A tryptophan on one strand of the target, together with a phenylalanine on another, gave this site an aromatic patch for a binder to cover. The target was a DUF4258 domain-containing protein from Alcaligenaceae, and the binder was a 123-residue nanobody (VHH). Every structure and every effect on binding described here was computed, and none was measured.

Target sequence: MSDATMLRIIRQLAQDSCNVFVTSHAKKRMKQRRITLMQVLSCLRRGAIAERAHQDINGDWKCTMLYRWAGDEVSVAAALHRDNDGEWIAVVTVF

Starting nanobody: DVQLVESGGGLVQPGGSLRLSCAASGFTFSIYEMGWFRQAPGKEREFIGAIMVRDGIAFYAVSEWGRFTISRDNSKNTLYLQMNSLRPEDTAVYYCAAGRRTGLVSPAYYEYWGQGTLVTVSS

In silico complex, binder last:
């Protein structure tokens, strides 16, 4: 899957927060770094790919997205999951 | 026989906390993906979160955002849901579920279901 294709899919899915899920690790990182859910959603919706799309050992597509706005900077490591019921985004970590 | 039995539901005021438990028997708990769902009156069953066998990573829907924590204790065959800062919209029957496949968001991929425990959040 190309970076452009993955970015398009992530942006489409992130318009509806019901398609976005957050790992326990990412939740801990958000608390530690005081990163809000809105910053994460903004990164998925309007950010750029900072680390190219790649497929992990389990077949899930992953990338890192970056968003800078108003002096804030958020990076989101995201995974695209696909099953018979559709596609959704896992926020794997933030930094 | 496989059983999942939820407990810990009840009436709580807004801002309160509850810890739900799901006691499992009749299968090898440690190799099943475990999830929490809820169903509010007049709504479809909603995914809350799940905890994977692989890596022990939990996943959460953003609807509860930051208020719920899922954990499991394989030595006690028990799944937990810690719910904090409860709101009236959290009122629902809460179900635990067990499955062996990826696709944890969909109820269709869960083999076993509990009977549910009612959580009412009201002032």

Residues were numbered sequentially along each chain, with no antibody numbering scheme. In the starting model, V105 in the nanobody's CDR3 lay against the target's aromatic pair, F21 and W88, and framework residues F47 and A61 also met F21. Binder A58 and Y60 formed backbone hydrogen bonds with the backbone of target S24 and V22, respectively. Farther along the framework, W65 rested against target V22, K27, M30 and L37. This nanobody was the first working design, and each mutant was built on, and compared with, the working design of the moment.

The first mutant carried R54N in CDR2, where the arginine only grazed N58 in a target loop. Predicted affinity fell, and the arginine was kept. The mutant could not be placed on the target with confidence, so its contacts offered no explanation. The length or positive charge of arginine may have mattered near the target's acidic D60.

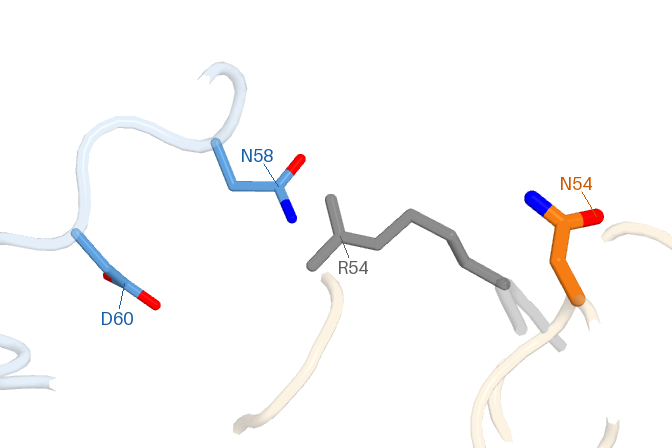
R54N is shown near target N58 and D60, with the old side chain in gray, the new one in orange and the target's residues in blue. Only one of the repeated predictions is pictured each time, with dashes for its possible hydrogen bonds; some don't hold up in repeat predictions, and the text doesn't count them.

A58I enlarged a CDR2 alanine that held target S24 through backbone hydrogen bonds. Predicted affinity rose, and the mutant became the working design. I58 kept the backbone-to-backbone bond with S24, while binder R54 gained a salt bridge to target D60 and binder L104 settled against target W88. Isoleucine branches at its beta carbon and favors an extended backbone, so it may have steadied this segment in the shape needed for pairing.

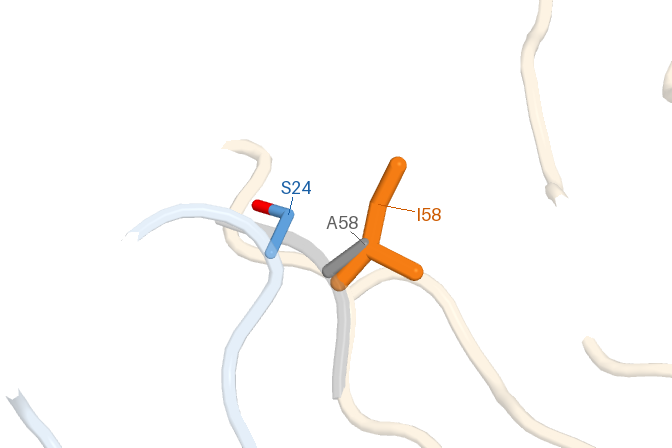
The A58I substitution is shown beside target S24.

In CDR3, Y109F removed the hydroxyl from a tyrosine that lay against target D85 and hydrogen-bonded to it. Predicted affinity was about the same, so Y109 stayed. The phenylalanine still touched D85 but made no hydrogen bond, and binder R54 lost its contacts with target N58 and D60. These polar interactions apparently added little, perhaps because water could satisfy the same groups.

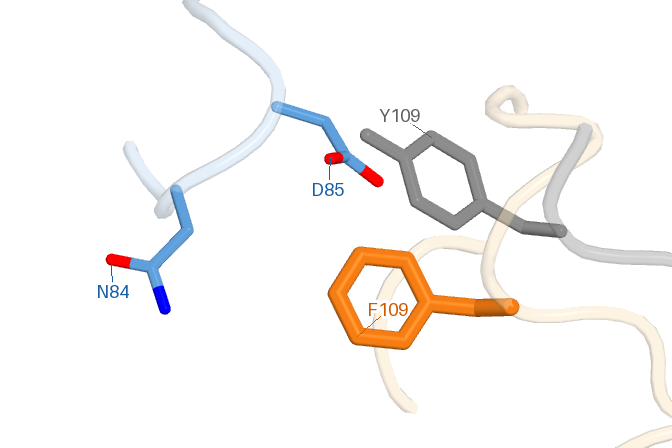
Y109F is shown with target N84 and D85.

S106, also in CDR3, made only glancing contact with target D85 before the substitution S106L. With leucine there, predicted affinity rose, and the change was carried forward. L106 packed against D85, binder Y109 gained a hydrogen bond to target D83, and binder I58 recovered a backbone bond to target S24. The contacts of binder R54 and L104 dropped away. The longer side chain probably covered a part of the target loop that serine could hardly reach.

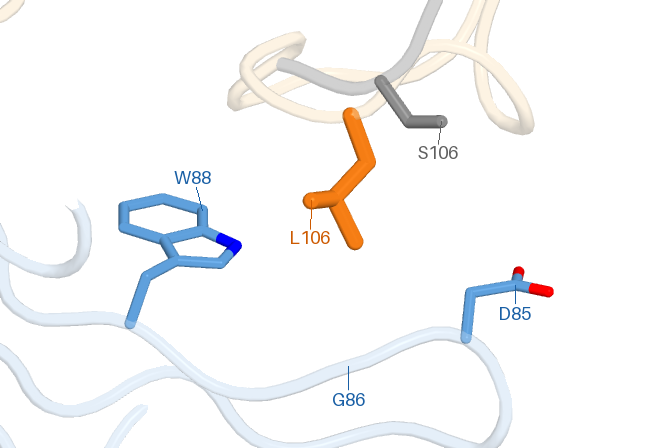
S106L is shown with target D85, G86 and W88.

V105F put an aromatic ring in place of the CDR3 valine that sat against target F21 and W88. Predicted affinity fell, and the working design kept its valine. F105 touched the same aromatic pair. Around it, binder Y109 switched its hydrogen bond from target D83 to D85, and binder R54 and L104 regained contact with target N58 and W88, respectively. These shifts suggested that the ring could be accommodated only by moving its neighbors.

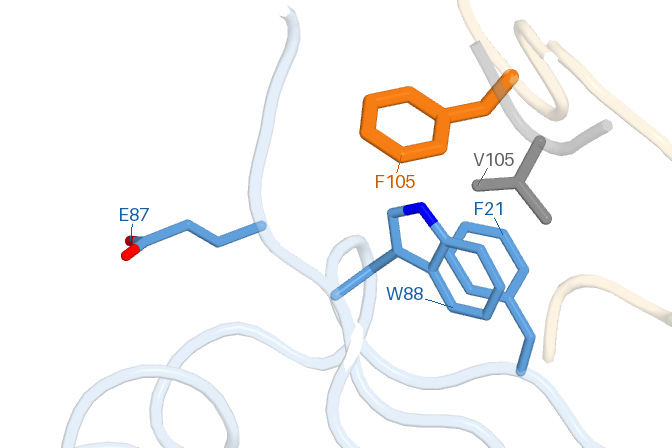
V105F is shown with target F21, E87 and W88.

The next mutant, I58M, replaced the isoleucine that now both packed against target S24 and bonded to it through the backbone. The result was a fall in predicted affinity, and I58 was retained. Methionine preserved the contacts with S24, but the adjacent binder residue, F59, lost touch with target W88. A flexible, unbranched side chain may have braced the segment less well, despite being similarly nonpolar.

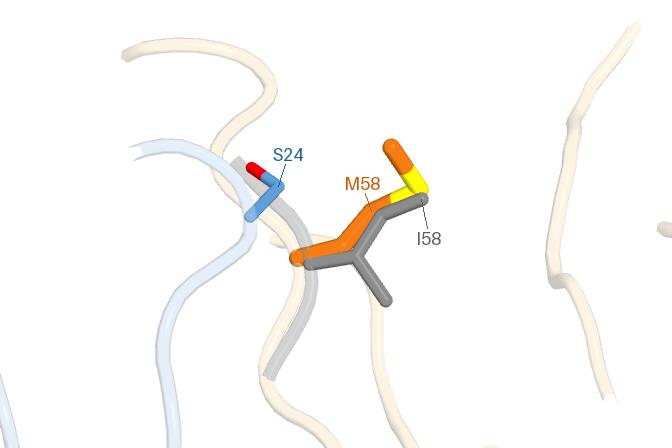
I58M is shown next to target S24.

One position earlier in CDR2, I57 rested on T23 in a target strand, and I57N exchanged it for a polar residue of similar size. Predicted affinity fell, so the substitution was dropped. N57 made no lasting contact with the target. The likely cost was the loss of nonpolar packing against the threonine, for which an amide is a poor replacement.

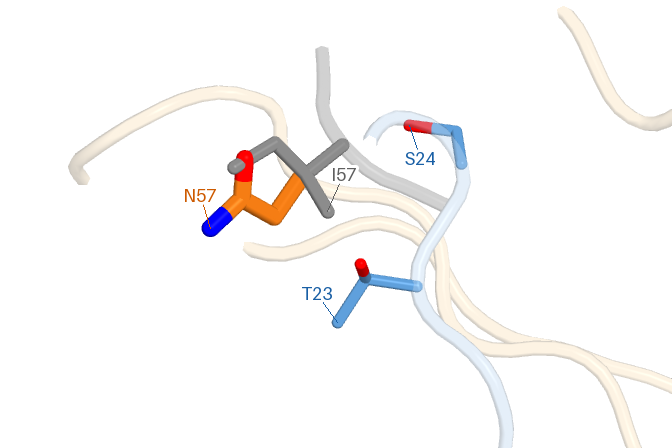
I57N is shown with target T23 and S24.

I58T placed a smaller, hydroxyl-bearing side chain where isoleucine had packed and paired with target S24. Predicted affinity fell sharply, and the mutant was set aside. Threonine kept the backbone bonds and even added a side-chain hydrogen bond to S24, yet binder I57 came away from target T23, and binder F59 from target W88 and A90. Since threonine is also beta-branched, branching alone seemed insufficient, and nonpolar bulk was probably needed to keep the neighbors seated.

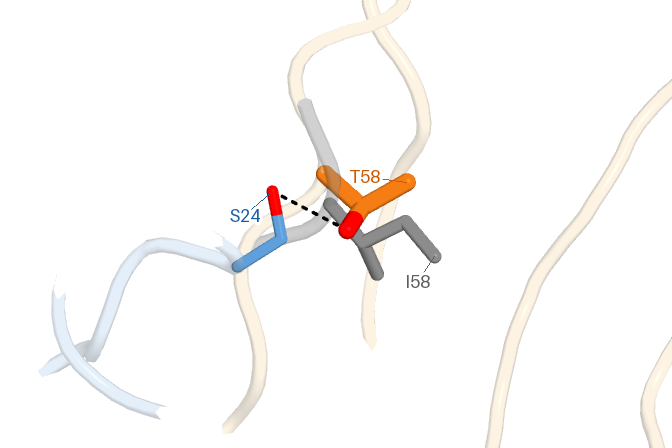
The I58T substitution is shown beside target S24.

A108S added a hydroxyl to a CDR3 alanine that had no consistent contact with the target. Predicted affinity held about level, and the working design was left as it was. The serine just brushed target D85, probably too lightly to matter.

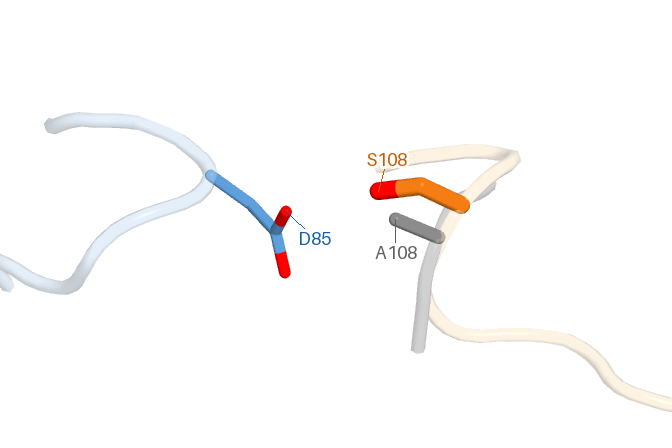
A108S is shown near target D85.

With V105L, the binder side chain lying against target F21 and W88 grew by one carbon. Predicted affinity fell, and valine remained. Leucine reached the same partners, so the contacts did not account for the loss. One possibility was that the space suited the short, beta-branched shape of valine more closely.

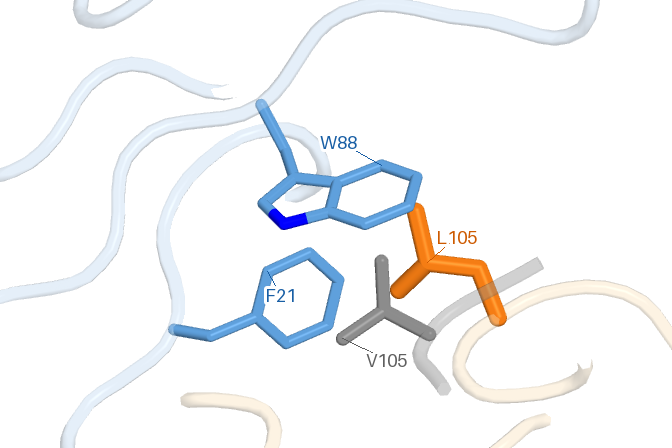
V105L is shown with target F21 and W88.

F59 in CDR2 packed against target T23, W88 and A90, and F59L traded its ring for a smaller aliphatic side chain. Predicted affinity rose, and L59 joined I58 and L106 in the working design. The leucine kept T23 and W88, gave up A90 and picked up target F21. It may have fitted beside the aromatic pair more comfortably than a rigid, flat ring could.

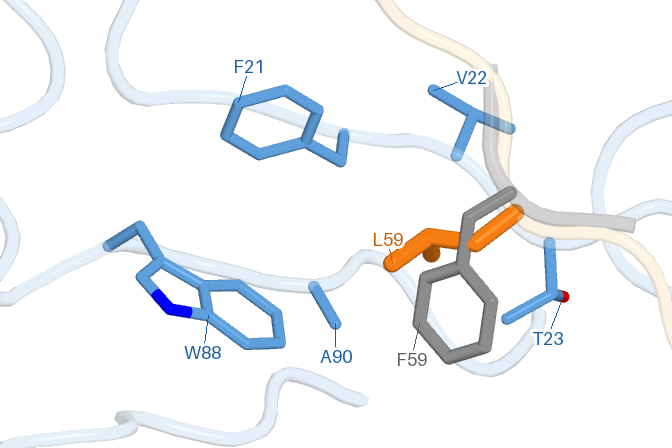
F59L is shown among target F21, V22, T23, W88 and A90.

L104H altered a CDR3 leucine that, in this working design, had no stable partner on the target. There was no appreciable change in predicted affinity, and the substitution was not adopted. Histidine skimmed target H81, D83 and W88 without engaging them firmly, as might be expected at the rim of an interface.

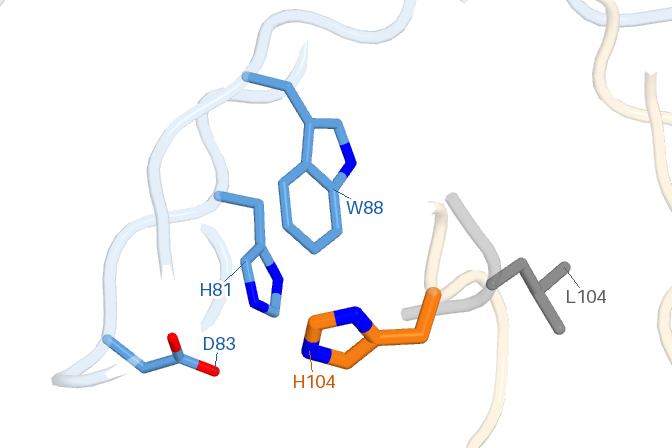
L104H is shown with target H81, D83 and W88.

V105F was then made in the working design containing L59, where the valine still lay against target F21 and W88. Predicted affinity fell steeply, and V105 stayed. The ring met the aromatic pair and binder L104 reached F21, but binder L106 left target D85. Hydrogen bonds from binder Y109 to target D83 and from the binder I58 backbone to target S24 were also lost. The smaller residue at binder position 59 had apparently not made room for a ring here.

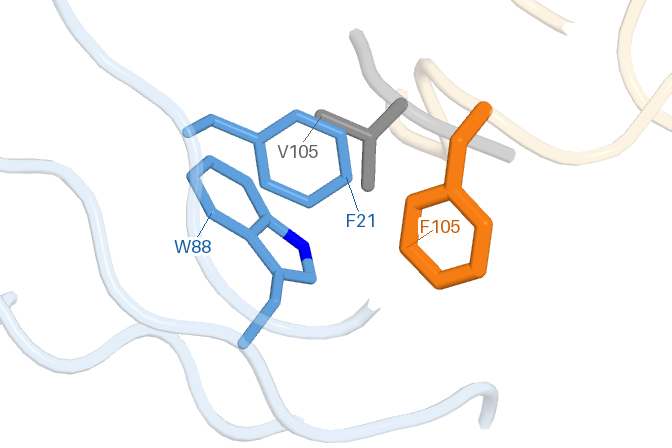
V105F is shown beside target F21 and W88.

V105Y offered the same target pair, F21 and W88, a tyrosine in place of the valine. Predicted affinity fell, leaving the working design unchanged. Y105 and its binder neighbor L104 each packed against that pair, while the same hydrogen bonds to target S24 and D83 disappeared. The added packing seemed not to repay the disturbance on either side.

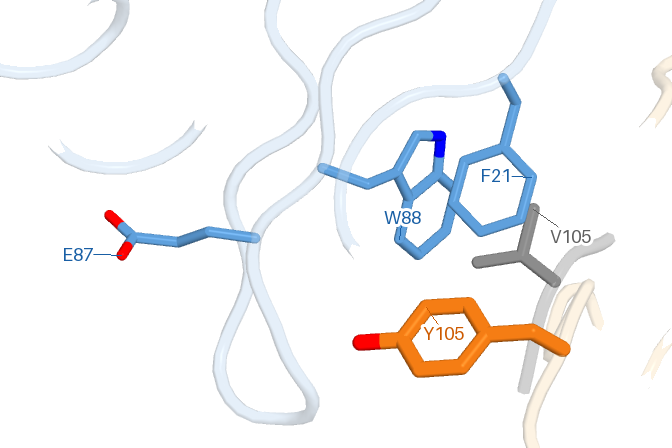
V105Y is shown with target F21, E87 and W88.

Tryptophan, the largest side chain, replaced the valine facing target F21 and W88 in V105W. The fall in predicted affinity was large, and the mutant was discarded. W105 still touched the pair, but binder A61 lost target F21, binder L106 lost target D85, and binder I58 lost a backbone bond to target S24. Every larger residue tried here had fared worse than valine, which pointed to limited space.

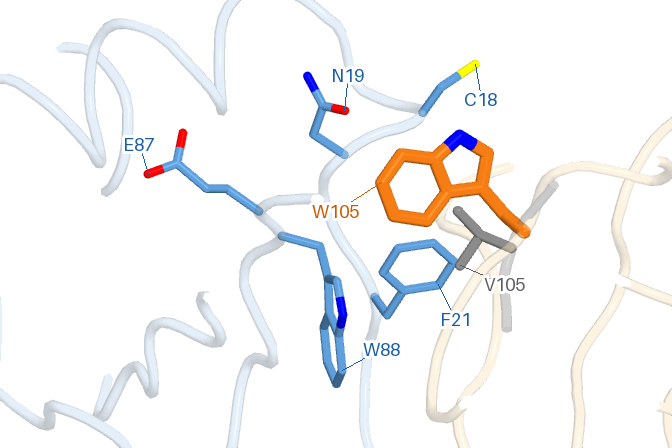
V105W is shown with target C18, N19, F21, E87 and W88, with the old binder superimposed on the new pose.

I58H introduced a polar ring at the CDR2 position whose backbone paired with target S24. Predicted affinity fell a long way, so isoleucine was kept. Histidine maintained the backbone bonds and packed against S24, and binder R101 gained salt bridges to target D83 and D85, while framework F68 lost its backbone bond to target K27. The contacts did not readily explain so large a loss, although it fitted a preference for a nonpolar, beta-branched residue here.

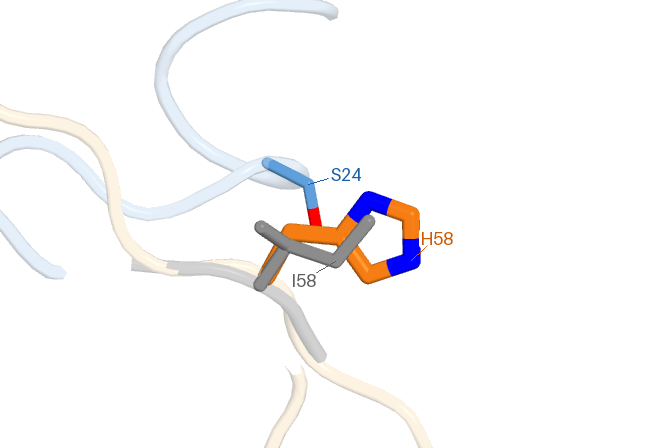
I58H is shown next to target S24.

G103 in CDR3 lay just within reach of target H81 and W88, and G103W gave it a bulky aromatic side chain. Predicted affinity scarcely moved, and glycine was retained. The new ring packed against target W88, but binder L59 lost its own contact with that residue, and binder F68 lost its bond to target K27. The gain and the losses may have roughly cancelled.

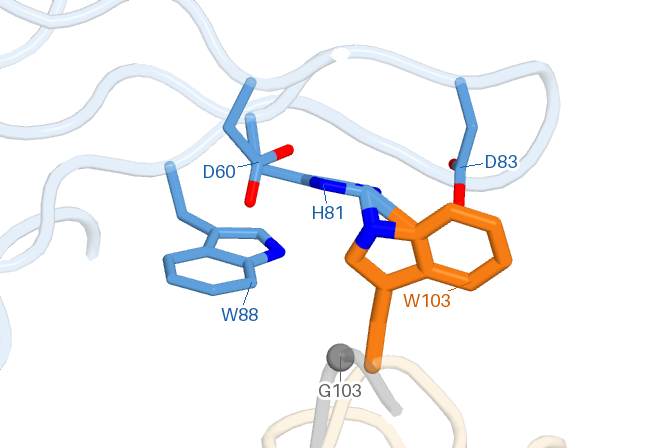
G103W is shown with target D60, H81, D83 and W88.

L106I moved the branch point of the CDR3 side chain resting on target D85. Predicted affinity stayed much the same, and the working design kept leucine. Isoleucine also lay against D85, with no contacts changed elsewhere, suggesting that nonpolar bulk mattered more here than exact shape.

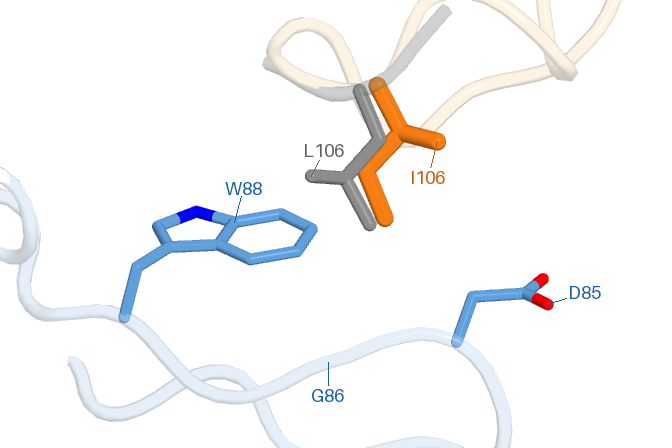
L106I is shown with target D85, G86 and W88.

G56V added a branched side chain to a CDR2 glycine that made no persistent contact with the target. Predicted affinity fell markedly, and the substitution was rejected. V56 formed a backbone hydrogen bond to target S24, so the contacts gave no reason for the drop. Glycine can adopt backbone angles that are strained for valine, and the loop may have depended on that freedom.

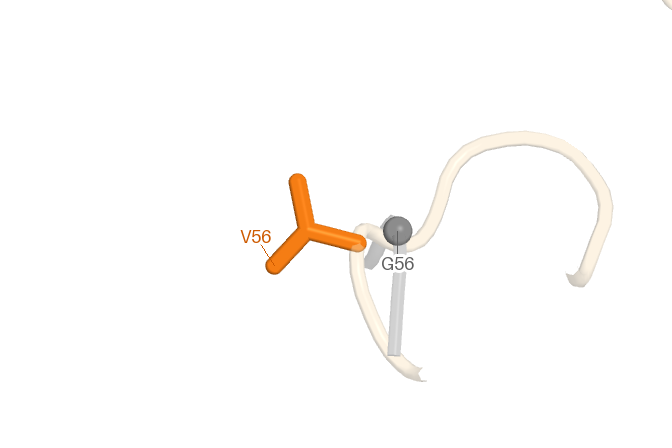
G56V is shown alone, as no target residue was close enough to be drawn.

The best design overall carried A58I, F59L and S106L. Its predicted affinity was far above that of the starting nanobody, and its interface was modelled with confidence.

Final nanobody: DVQLVESGGGLVQPGGSLRLSCAASGFTFSIYEMGWFRQAPGKEREFIGAIMVRDGIILYAVSEWGRFTISRDNSKNTLYLQMNSLRPEDTAVYYCAAGRRTGLVLPAYYEYWGQGTLVTVSS

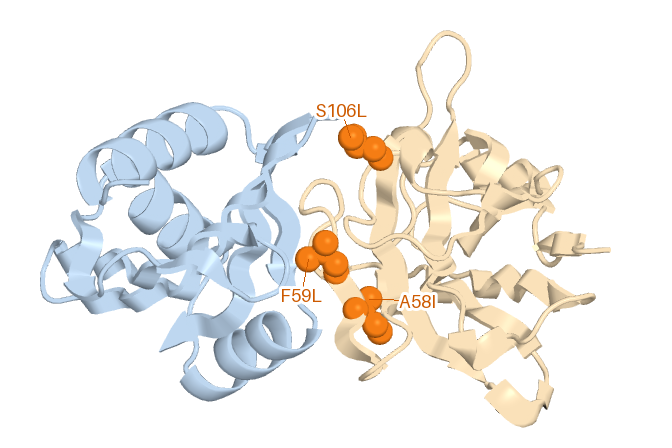
The whole final complex is shown with the target in pale blue, the binder in pale orange and the side chains that differ from the start as orange spheres.

Taken together, the predictions favored a binder that paired its backbone with target V22 and S24 and covered target F21, T23 and W88 with aliphatic side chains of modest size. In CDR2, that meant nonpolar I57 against T23, a nonpolar, beta-branched I58 beside S24, and leucine in preference to phenylalanine at 59. In CDR3, it meant compact V105 against the aromatic pair and either leucine or isoleucine at 106 against target D85, with tyrosine or phenylalanine serving about equally at 109. Framework residues F47, Y60, A61, V62, W65 and F68 supplied the rest of the modelled interface, including the contacts with target K27, M30 and L37 in the helical part of the site, but they were never varied.

The substitutions tried at binder positions 103, 104 and 108 brought no predicted benefit, and a new hydrogen bond or salt bridge was no guarantee of one. The predictions favored keeping the nanobody's R54 and G56, and avoiding polar side chains at 57 and 58, methionine at 58, and residues larger than valine at 105.